# Nanobody design against a DjlA N-terminal domain-containing protein

The target was a co-chaperone DjlA N-terminal domain-containing protein from a Rhodospirillaceae bacterium.

Target sequence: MRQELQELKVEIYQDGSVDADEVKTLRTVLRLYGLGEQEARLLLDINNVLSRHDRHTDFDALLVESITDYVLDDDKVLSQDKLNWLKENVFKDDRIDQNEKNIIAQIDKTAKTMPPGFGDLLRA

Starting nanobody and first reference, numbered sequentially along the chain: QVQLQESGGGLVQAGGSLRLSCAASGRDLSDFVIGWFRQAPGTEREFVAAIEWKDGKTYYADSVKGRFTISIDKAKNTVYLQMNSLKPEDTAVYYCAAIPIDTSLRAEGYWGQGTQVTVSS

Predicted structure:
């Protein structure tokens, strides 16, 4: 994981919050260095730390966009492997927060092809 | 619309230095990060270095930290990449890119045509 992302993670975890400058830095790093599995996991970890009572509009938008971009290929296809990844990393337990619901909705809106079983996530 | 023109590429022996230039025109760059990506034949394009136009914050790939330095001359609308201690693995086409900050991860950046850097052993 990039040193810049590790430093941001530490700062966010210490405060339990994320400000607009930190979201700007996250977005810039993802655009310059790329968005892979480690980066997607980091964003989900940050989401779990942030207060559910505070609105983090810039971060919430980045999270939904990034996970959607990570799991869909260039042809907007959700593979079985990425569906499994979503189940393991986004839906670890029975409780799903609003950002996680928004991720599934965005994938549904964006994907051209989905494997069997994706529809079960829409009903969760 | 942003237009980018690279220059300064060439052939150099390992251990040598080159300075790349990226002249930008067309619009205000205050909300951009400007930088360099490179691509060797048969590989994916990879990030090299970038600088935020407004704040001067720099970003470097691990493979070039300590050897490459990025800088801005705002009066000339030009970004420079000073490449020292060059290695054969630095051989690539180097592309200048201008990427708008605070846009979609899929928003198109502006790209130059590329300049070849060849480092002989």
């Amino acid at each position: 994981m990039r040193q810049e992302l590790q430093e941001l993670k530490v700062e966010i975890y210490q405060d339990g919050s994320v400000d607009a400058d930190e979201v700007k830095t996250l977005r810039t790093v993802l655009r310059l260095y790329g968005l892979g599995e480690q980066e997607a996991r980091l964003l989900l970890d940050i989401n779990n730390v942030l207060s559910r009572h505070d609105r983090h509009t810039d971060f919430d938008a980045l999270l939904v966009e990034s996970i959607t971009d990570y799991v869909l290929d260039d042809d907007k296809v959700l593979s079985q492997d990425k569906l499994n990844w979503l189940k393991e990393n986004v839906f670890k337990d029975d409780r799903i927060d609003q950002n996680e619901k928004n991720i599934i909705a965005q994938i549904d809106k964006t994907a051209k092809t989905m494997p069997p079983g994706f529809g079960d996530l829409l009903r969760a | 619309q942003v237009q980018l023109q690279e220059s300064g590429g060439g052939l150099v022996q390992a251990g040598g230095s080159l300075r790349l230039s990226c002249a930008a025109s067309g619009r205000d760059l205050s909300d951009f990060v400007i930088g360099w990506f490179r691509q060797a034949p048969g590989t994916e394009r990879e990030f090299v270095a970038a600088i935020e136009w407004k704040d001067g914050k720099t970003y470097y790939a691990d493979s070039v930290k300590g050897r490459f330095t990025i800088s801005i001359d705002k009066a000339k609308n030009t970004v420079y990449l000073q490449m020292n201690s060059l290695k054969p693995e630095d051989t690539a086409v180097y592309y200048c890119a201008a990427i708008p900050i605070d846009t979609s991860l899929r928003a198109e950046g502006y790209w130059g045509q590329g300049t070849q850097v060849t480092v002989s052993s």

Nothing was measured in the laboratory; all structures and effects on binding were model predictions.

## Mutant 1: S104N/L105F

Introduced into the binder, S104N/L105F left predicted affinity about the same. In CDR3, Leu105 had packed against target Arg31, Leu62, Glu65 and Ser66. Phe105 covered much the same patch, giving up Ser66 and reaching Leu30 and Asp69. Asn104 rested against target Glu65 without serine's hydrogen bond to it. The patch seemed to accept another large hydrophobic side chain, but the reference stayed.

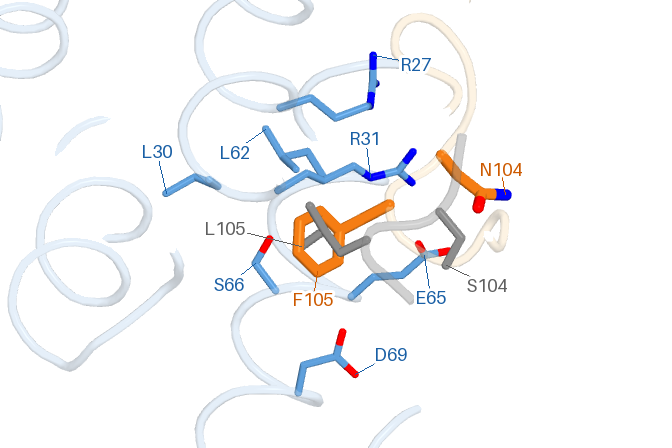
S104N/L105F near target Arg31, Leu62 and Glu65, with old side chains gray, new ones orange and target residues blue. Each close-up shows one of several predicted models, with close polar atoms joined by dashes; only those that persist from model to model count as bonds in the text.

## Mutant 2: D55E/R106P

With D55E/R106P, computed affinity remained near that of the reference, which was kept. Glu55 in CDR2 lost aspartate's salt bridge to target Lys24, as did the binder's unchanged Glu52. Pro106 in CDR3 gave up arginine's bridge to target Asp69. These charge pairs therefore looked dispensable, perhaps because water competes well for exposed charges.

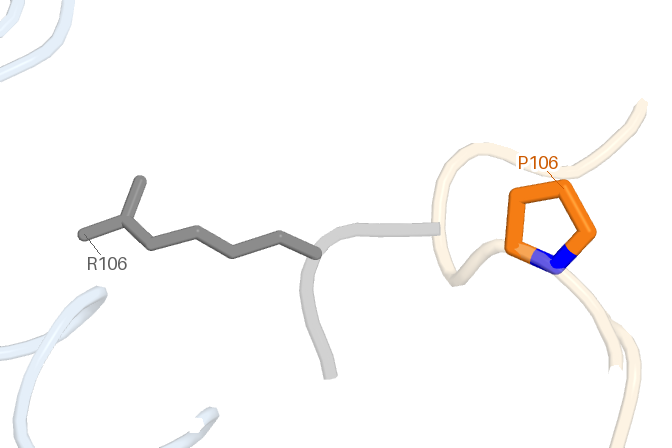
R106P, with the old binder laid onto the new pose and no target residue near enough to draw.

## Mutant 3: I99N/L105R/G109S

The I99N/L105R/G109S mutant was expected to bind more weakly than the reference and was dropped. The binder adopted a different pose, with Arg105 leaving leucine's patch for a salt bridge to target Asp74. Also in CDR3, Asn99 and Ser109 made new hydrogen bonds to the target backbone at Arg31. The added polar contacts apparently did not make up for the original packing.

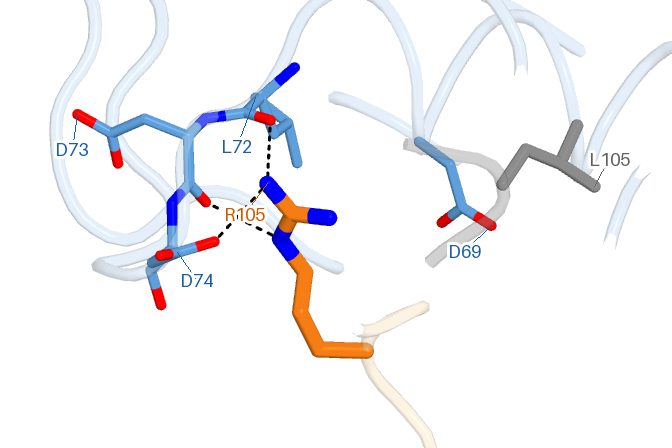
L105R near target Leu72, Asp73 and Asp74, with the old binder laid onto the new pose.

## Mutant 4: P100D/I101L

When P100D/I101L was applied, predicted binding strengthened, and this mutant became the reference. Asp100 kept proline's backbone hydrogen bond to target Arg31. Ile101 had packed on target Lys24, whereas Leu101 lay against Thr28, a turn further along the helix, as did the binder's CDR1 residue Val33. Leucine's shape or a looser CDR3 backbone may have seated the loop better; the two changes were not separated.

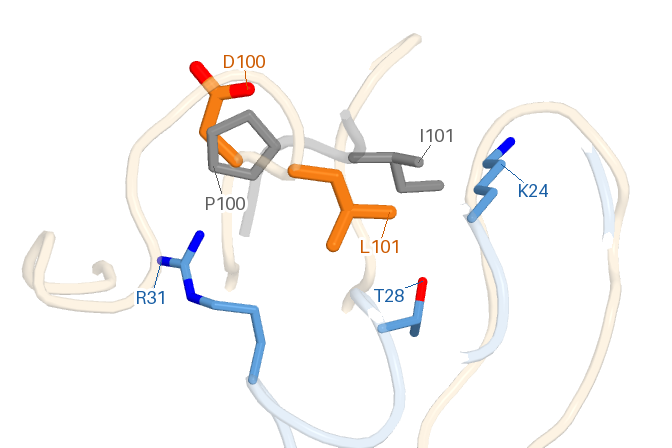
P100D/I101L beside target Lys24, Thr28 and Arg31.

## Mutant 5: D55T/S104G/L105P

The modelled effect of D55T/S104G/L105P was a large loss of binding, so the reference stood. Thr55 lost the salt bridge to target Lys24, while Gly104 kept its backbone bond to Arg31. Pro105 still touched target Leu62 and Glu65 but no longer packed on Arg31 or Ser66. It also lost the backbone hydrogen bond to Glu65, as proline has no amide hydrogen to donate. That made it a likely, though unisolated, cause.

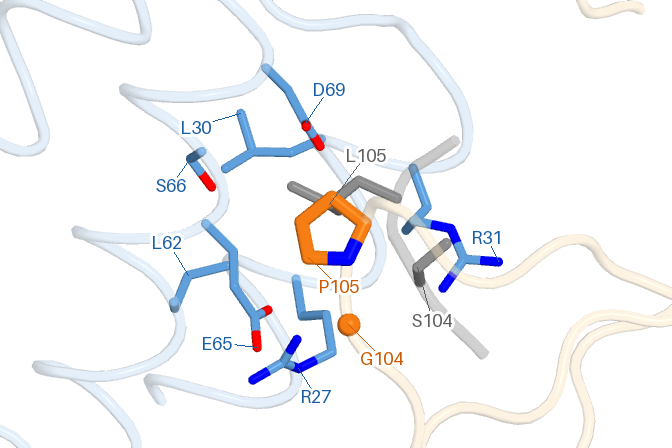
S104G/L105P near target Arg31, Leu62, Glu65 and Ser66.

## Mutant 6: Y59L/L101I/S104V

Y59L/L101I/S104V gave the binder a much lower predicted affinity and was discarded. The model could not place this mutant with confidence, so its contacts could not be read. In the reference, CDR2 Tyr59 lay across target Thr28, Val29 and Leu32, a surface that leucine might cover less well. The return to Ile101 or the branched Val104 could also have contributed.

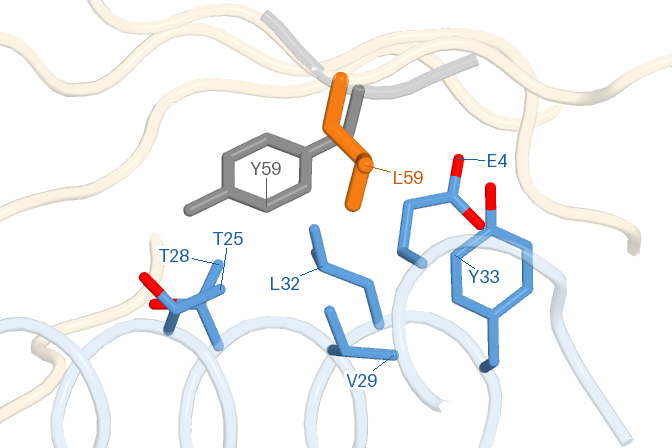
Y59L with target Thr28, Val29, Leu32 and Tyr33.

## Mutant 7: T103E/L105K

For T103E/L105K, computed affinity fell below the reference, and neither change was kept. Glu103 retained a backbone bond to target Arg31 but lost threonine's side-chain bond. Lys105 only grazed target Arg31 and Glu65, where leucine had packed closely. Even with glutamate nearby, a positive charge seemed a poor substitute for hydrophobic bulk.

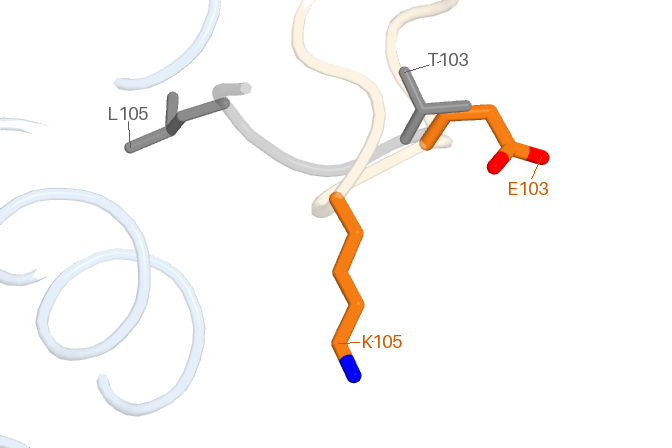
T103E/L105K, with the old binder laid onto the new pose and no target residue within drawing range.

## Mutant 8: E52S/K54D/D102G

The E52S/K54D/D102G mutant was predicted to bind more strongly and became the reference. Ser52 gave up glutamate's salt bridge to target Lys24, but Asp54 formed one where lysine had made no lasting contact. Reversing that CDR2 charge plausibly suited the positive target residue. Position 102 had no stable contact before or after, although glycine may have let CDR3 settle. No single change could be credited.

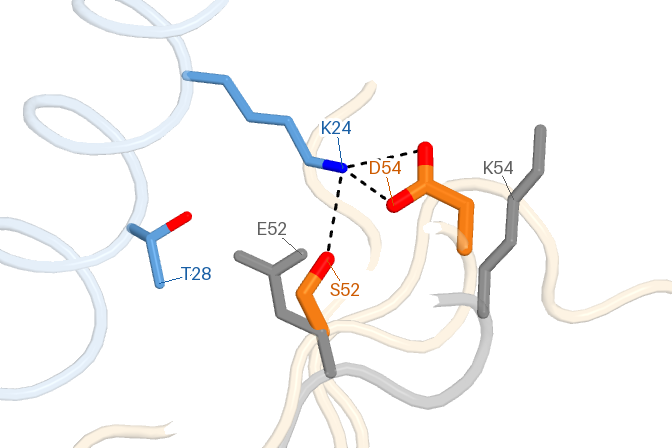
E52S/K54D near target Lys24 and Thr28.

## Mutant 9: G109T

With G109T applied, modelled binding strengthened, making this the new reference. Gly109 had made no lasting contact, whereas the threonine hydroxyl hydrogen-bonded to target Arg31. Earlier in CDR3, Leu101 gained packing on that arginine, and the backbones of Leu101 and Gly102 bonded to target Arg27. These gains apparently outweighed the loss of Asp100's backbone bond and some packing on target Leu32. Here the benefit belonged to one change.

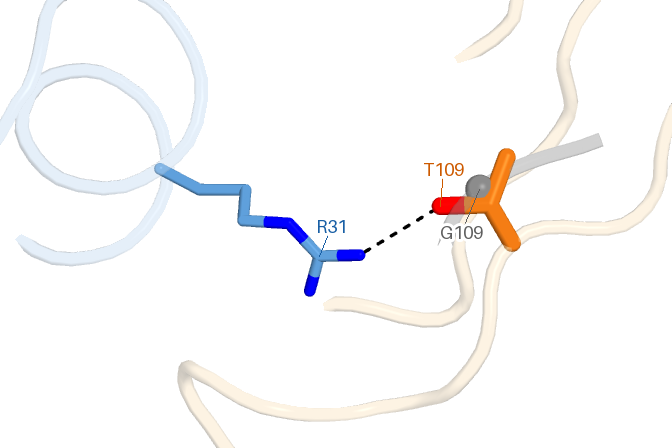
G109T beside target Arg31.

## Mutant 10: S30R/L101G

S30R/L101G reduced predicted binding relative to the reference and was set aside. CDR1 position 30 only brushed target Lys24 as either serine or arginine. Gly101 kept the backbone bond to target Arg27 but lost leucine's packing on Arg27, Thr28 and Arg31. That loss was the likelier cause, since the carbon-rich stems of arginines offer useful surface to a hydrophobic side chain.

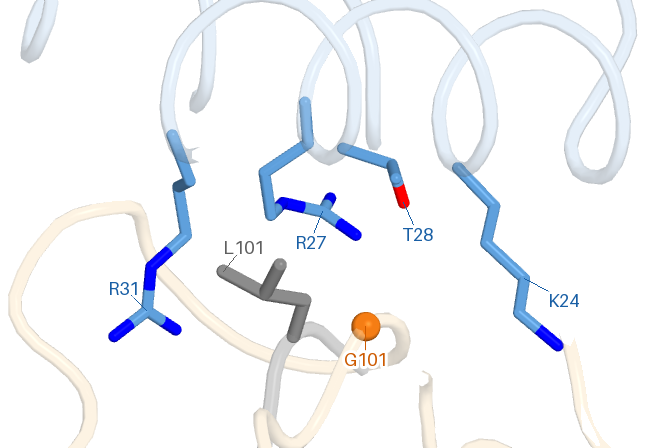
L101G with target Arg27, Thr28 and Arg31.

## Mutant 11: R106H

Introducing R106H conserved computed affinity, and the reference was unchanged. Arg106 had formed a salt bridge with target Asp69 and a backbone bond to Glu65. His106 packed against both and hydrogen-bonded to Asp69. As with the earlier proline, the salt bridge appeared to be optional.

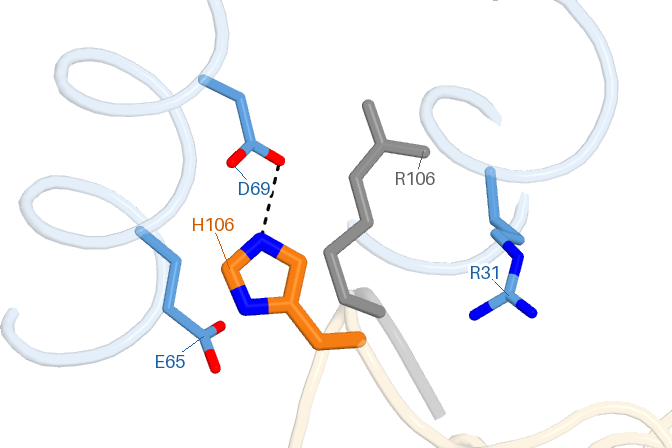
R106H near target Glu65 and Asp69.

## Mutant 12: T103P/R106E/T109K

Predicted affinity for T103P/R106E/T109K was below the reference, so it went no further. Pro103 gained packing on target Arg27, and Glu106 exchanged the Asp69 salt bridge for one with target Lys76. Lys109 lost threonine's hydrogen bond to target Arg31, and binder Leu101 came off both arginines. This undid much of what G109T had brought, which may explain the decline.

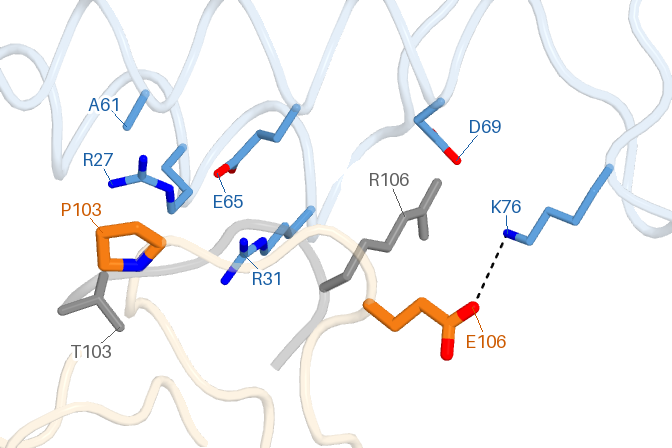
T103P/R106E near target Arg27, Glu65, Asp69 and Lys76.

## Mutant 13: K57R

The K57R mutant was expected to bind on par with the reference and was not adopted. Lys57 in CDR2 had scarcely reached target Thr25, while arginine packed against it. This conservative swap kept the charge, and the extra contact seemed too peripheral to matter.

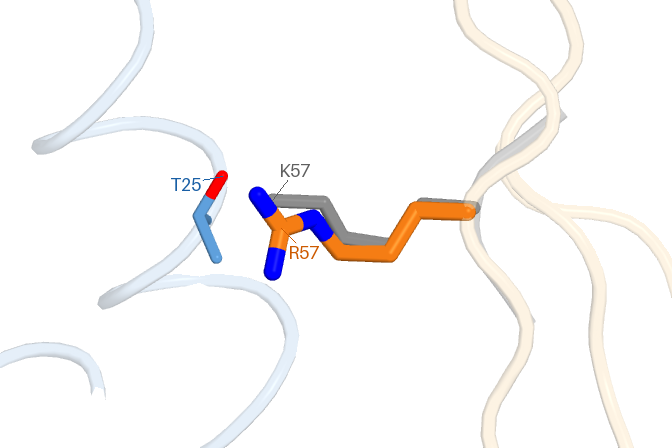
K57R beside target Thr25.

## Mutant 14: D31E/K57I/L101E

When D31E/K57I/L101E was applied, predicted binding weakened sharply, and the reference stayed. Binder positions 31 and 57 lost only marginal contacts. Glu101 formed a salt bridge with target Lys24 and a hydrogen bond with Thr28, but abandoned leucine's packing on Arg27, Thr28 and Arg31. Binder Asp54 also lost its bridge to Lys24. The mutant thus appeared to spend good packing merely to relocate a charge pair.

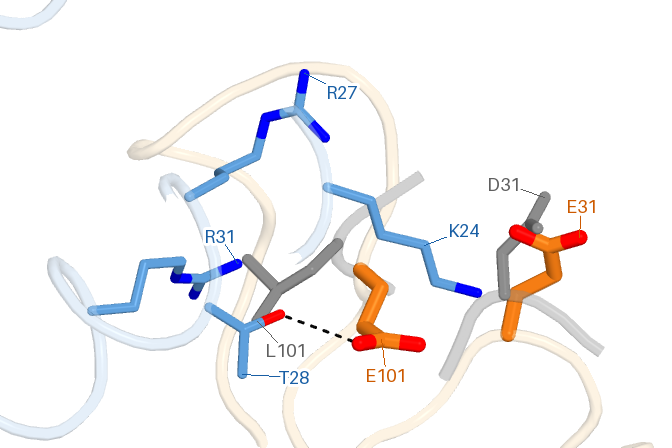
D31E/L101E near target Lys24, Arg27, Thr28 and Arg31.

## Mutant 15: L105D

L105D greatly reduced modelled binding and was rejected. Leu105 had packed on target Arg27, Leu30, Arg31 and Glu65, with backbone bonds to the last two. Asp105 held no stable contact, and binder Ile99 and Leu101 also lost their packing on Arg31. A short, charged side chain is costly to bury and would be repelled by Glu65. This single change supported what the earlier mutants had suggested, that Leu105 anchored the loop.

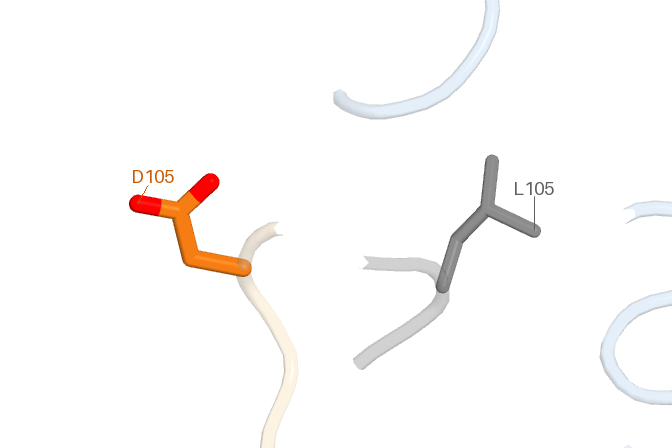
L105D, with the old binder laid onto the new pose and no target residue close enough to show.

## Mutant 16: S30E/T103E/R106K

S30E/T103E/R106K gave a predicted affinity far below the reference and was not carried forward. Glu30 lost a marginal contact with target Lys24, Glu103 gained a backbone bond to Arg27, and Lys106 kept the Asp69 salt bridge but lost the backbone bond to Glu65. Elsewhere, binder Ile99 came off target Arg31 and Leu101 lost its bond to Arg27. The loop may have been disturbed, but the contacts did not readily explain so large a drop.

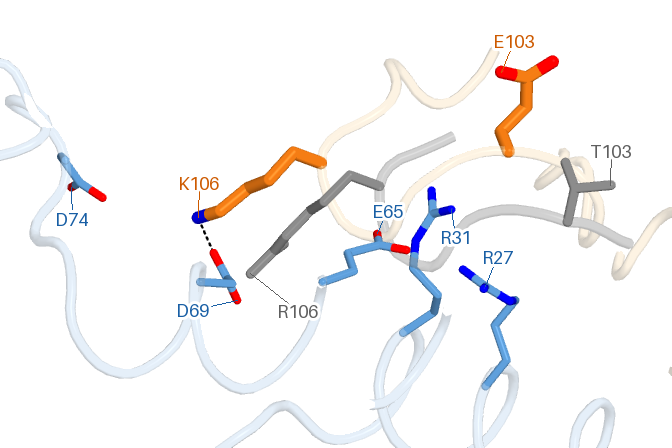
T103E/R106K near target Arg27, Glu65 and Asp69.

## Mutant 17: A107E

The A107E mutant was expected to bind far more weakly, leaving the reference in place. The backbone of Ala107 had hydrogen-bonded to target Arg31. Glu107 lost that bond and formed a salt bridge with target Arg27, while binder Leu101 and Gly102 lost their backbone bonds to Arg27. The larger side chain probably competed with the loop for this arginine, so an attractive charge pair displaced a better arrangement.

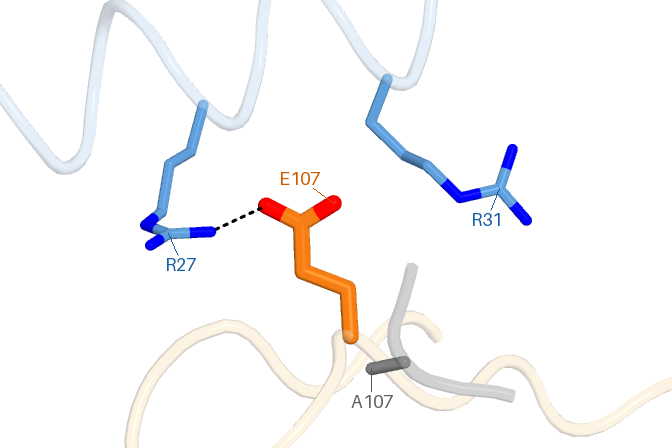
A107E beside target Arg27 and Arg31.

## The final design

The best design was mutant 9, which carried E52S/K54D/P100D/I101L/D102G/G109T. It had a confidently modelled interface and was predicted to bind far better than the starting nanobody.

Final sequence: QVQLQESGGGLVQAGGSLRLSCAASGRDLSDFVIGWFRQAPGTEREFVAAISWDDGKTYYADSVKGRFTISIDKAKNTVYLQMNSLKPEDTAVYYCAAIDLGTSLRAETYWGQGTQVTVSS

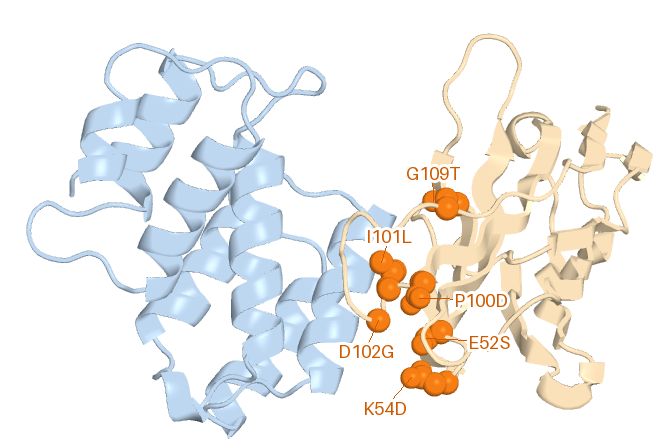
The whole final complex, with the target pale blue, the binder pale orange and side chains that differ from the start as orange spheres.

## What this target wants from a binder

The predictions favored a CDR3 fitted closely around target Arg27 and Arg31. The clearest need was a large hydrophobic side chain at binder position 105, where leucine served and phenylalanine was tolerated in a double mutant. Leu101 and Ile99 added packing, Thr109 supplied a useful hydrogen bond to Arg31, and a small Ala107 left room for backbone bonds.

Beyond CDR3, the favored design laid the aromatic rings of Tyr59 and framework Phe47 on target Leu32 and Tyr33. It paired binder Asp54 with target Lys24, and framework Asp62 and Lys65 with target Arg2 and Glu4. Of these binder residues, only Tyr59 was replaced, and then alongside other changes, so their individual worth remained uncertain. Binder positions 57 and 106 accepted some substitutions without benefit.

The predictions argued most directly against aspartate at binder position 105 and glutamate at 107. Combined changes also cast doubt on positive charge or proline at 105, glycine or glutamate at 101, glutamate at 103 and lysine at 109. Although this target surface was rich in charged residues, new salt bridges did not improve predicted binding when they came at the cost of CDR3 packing and backbone hydrogen bonds.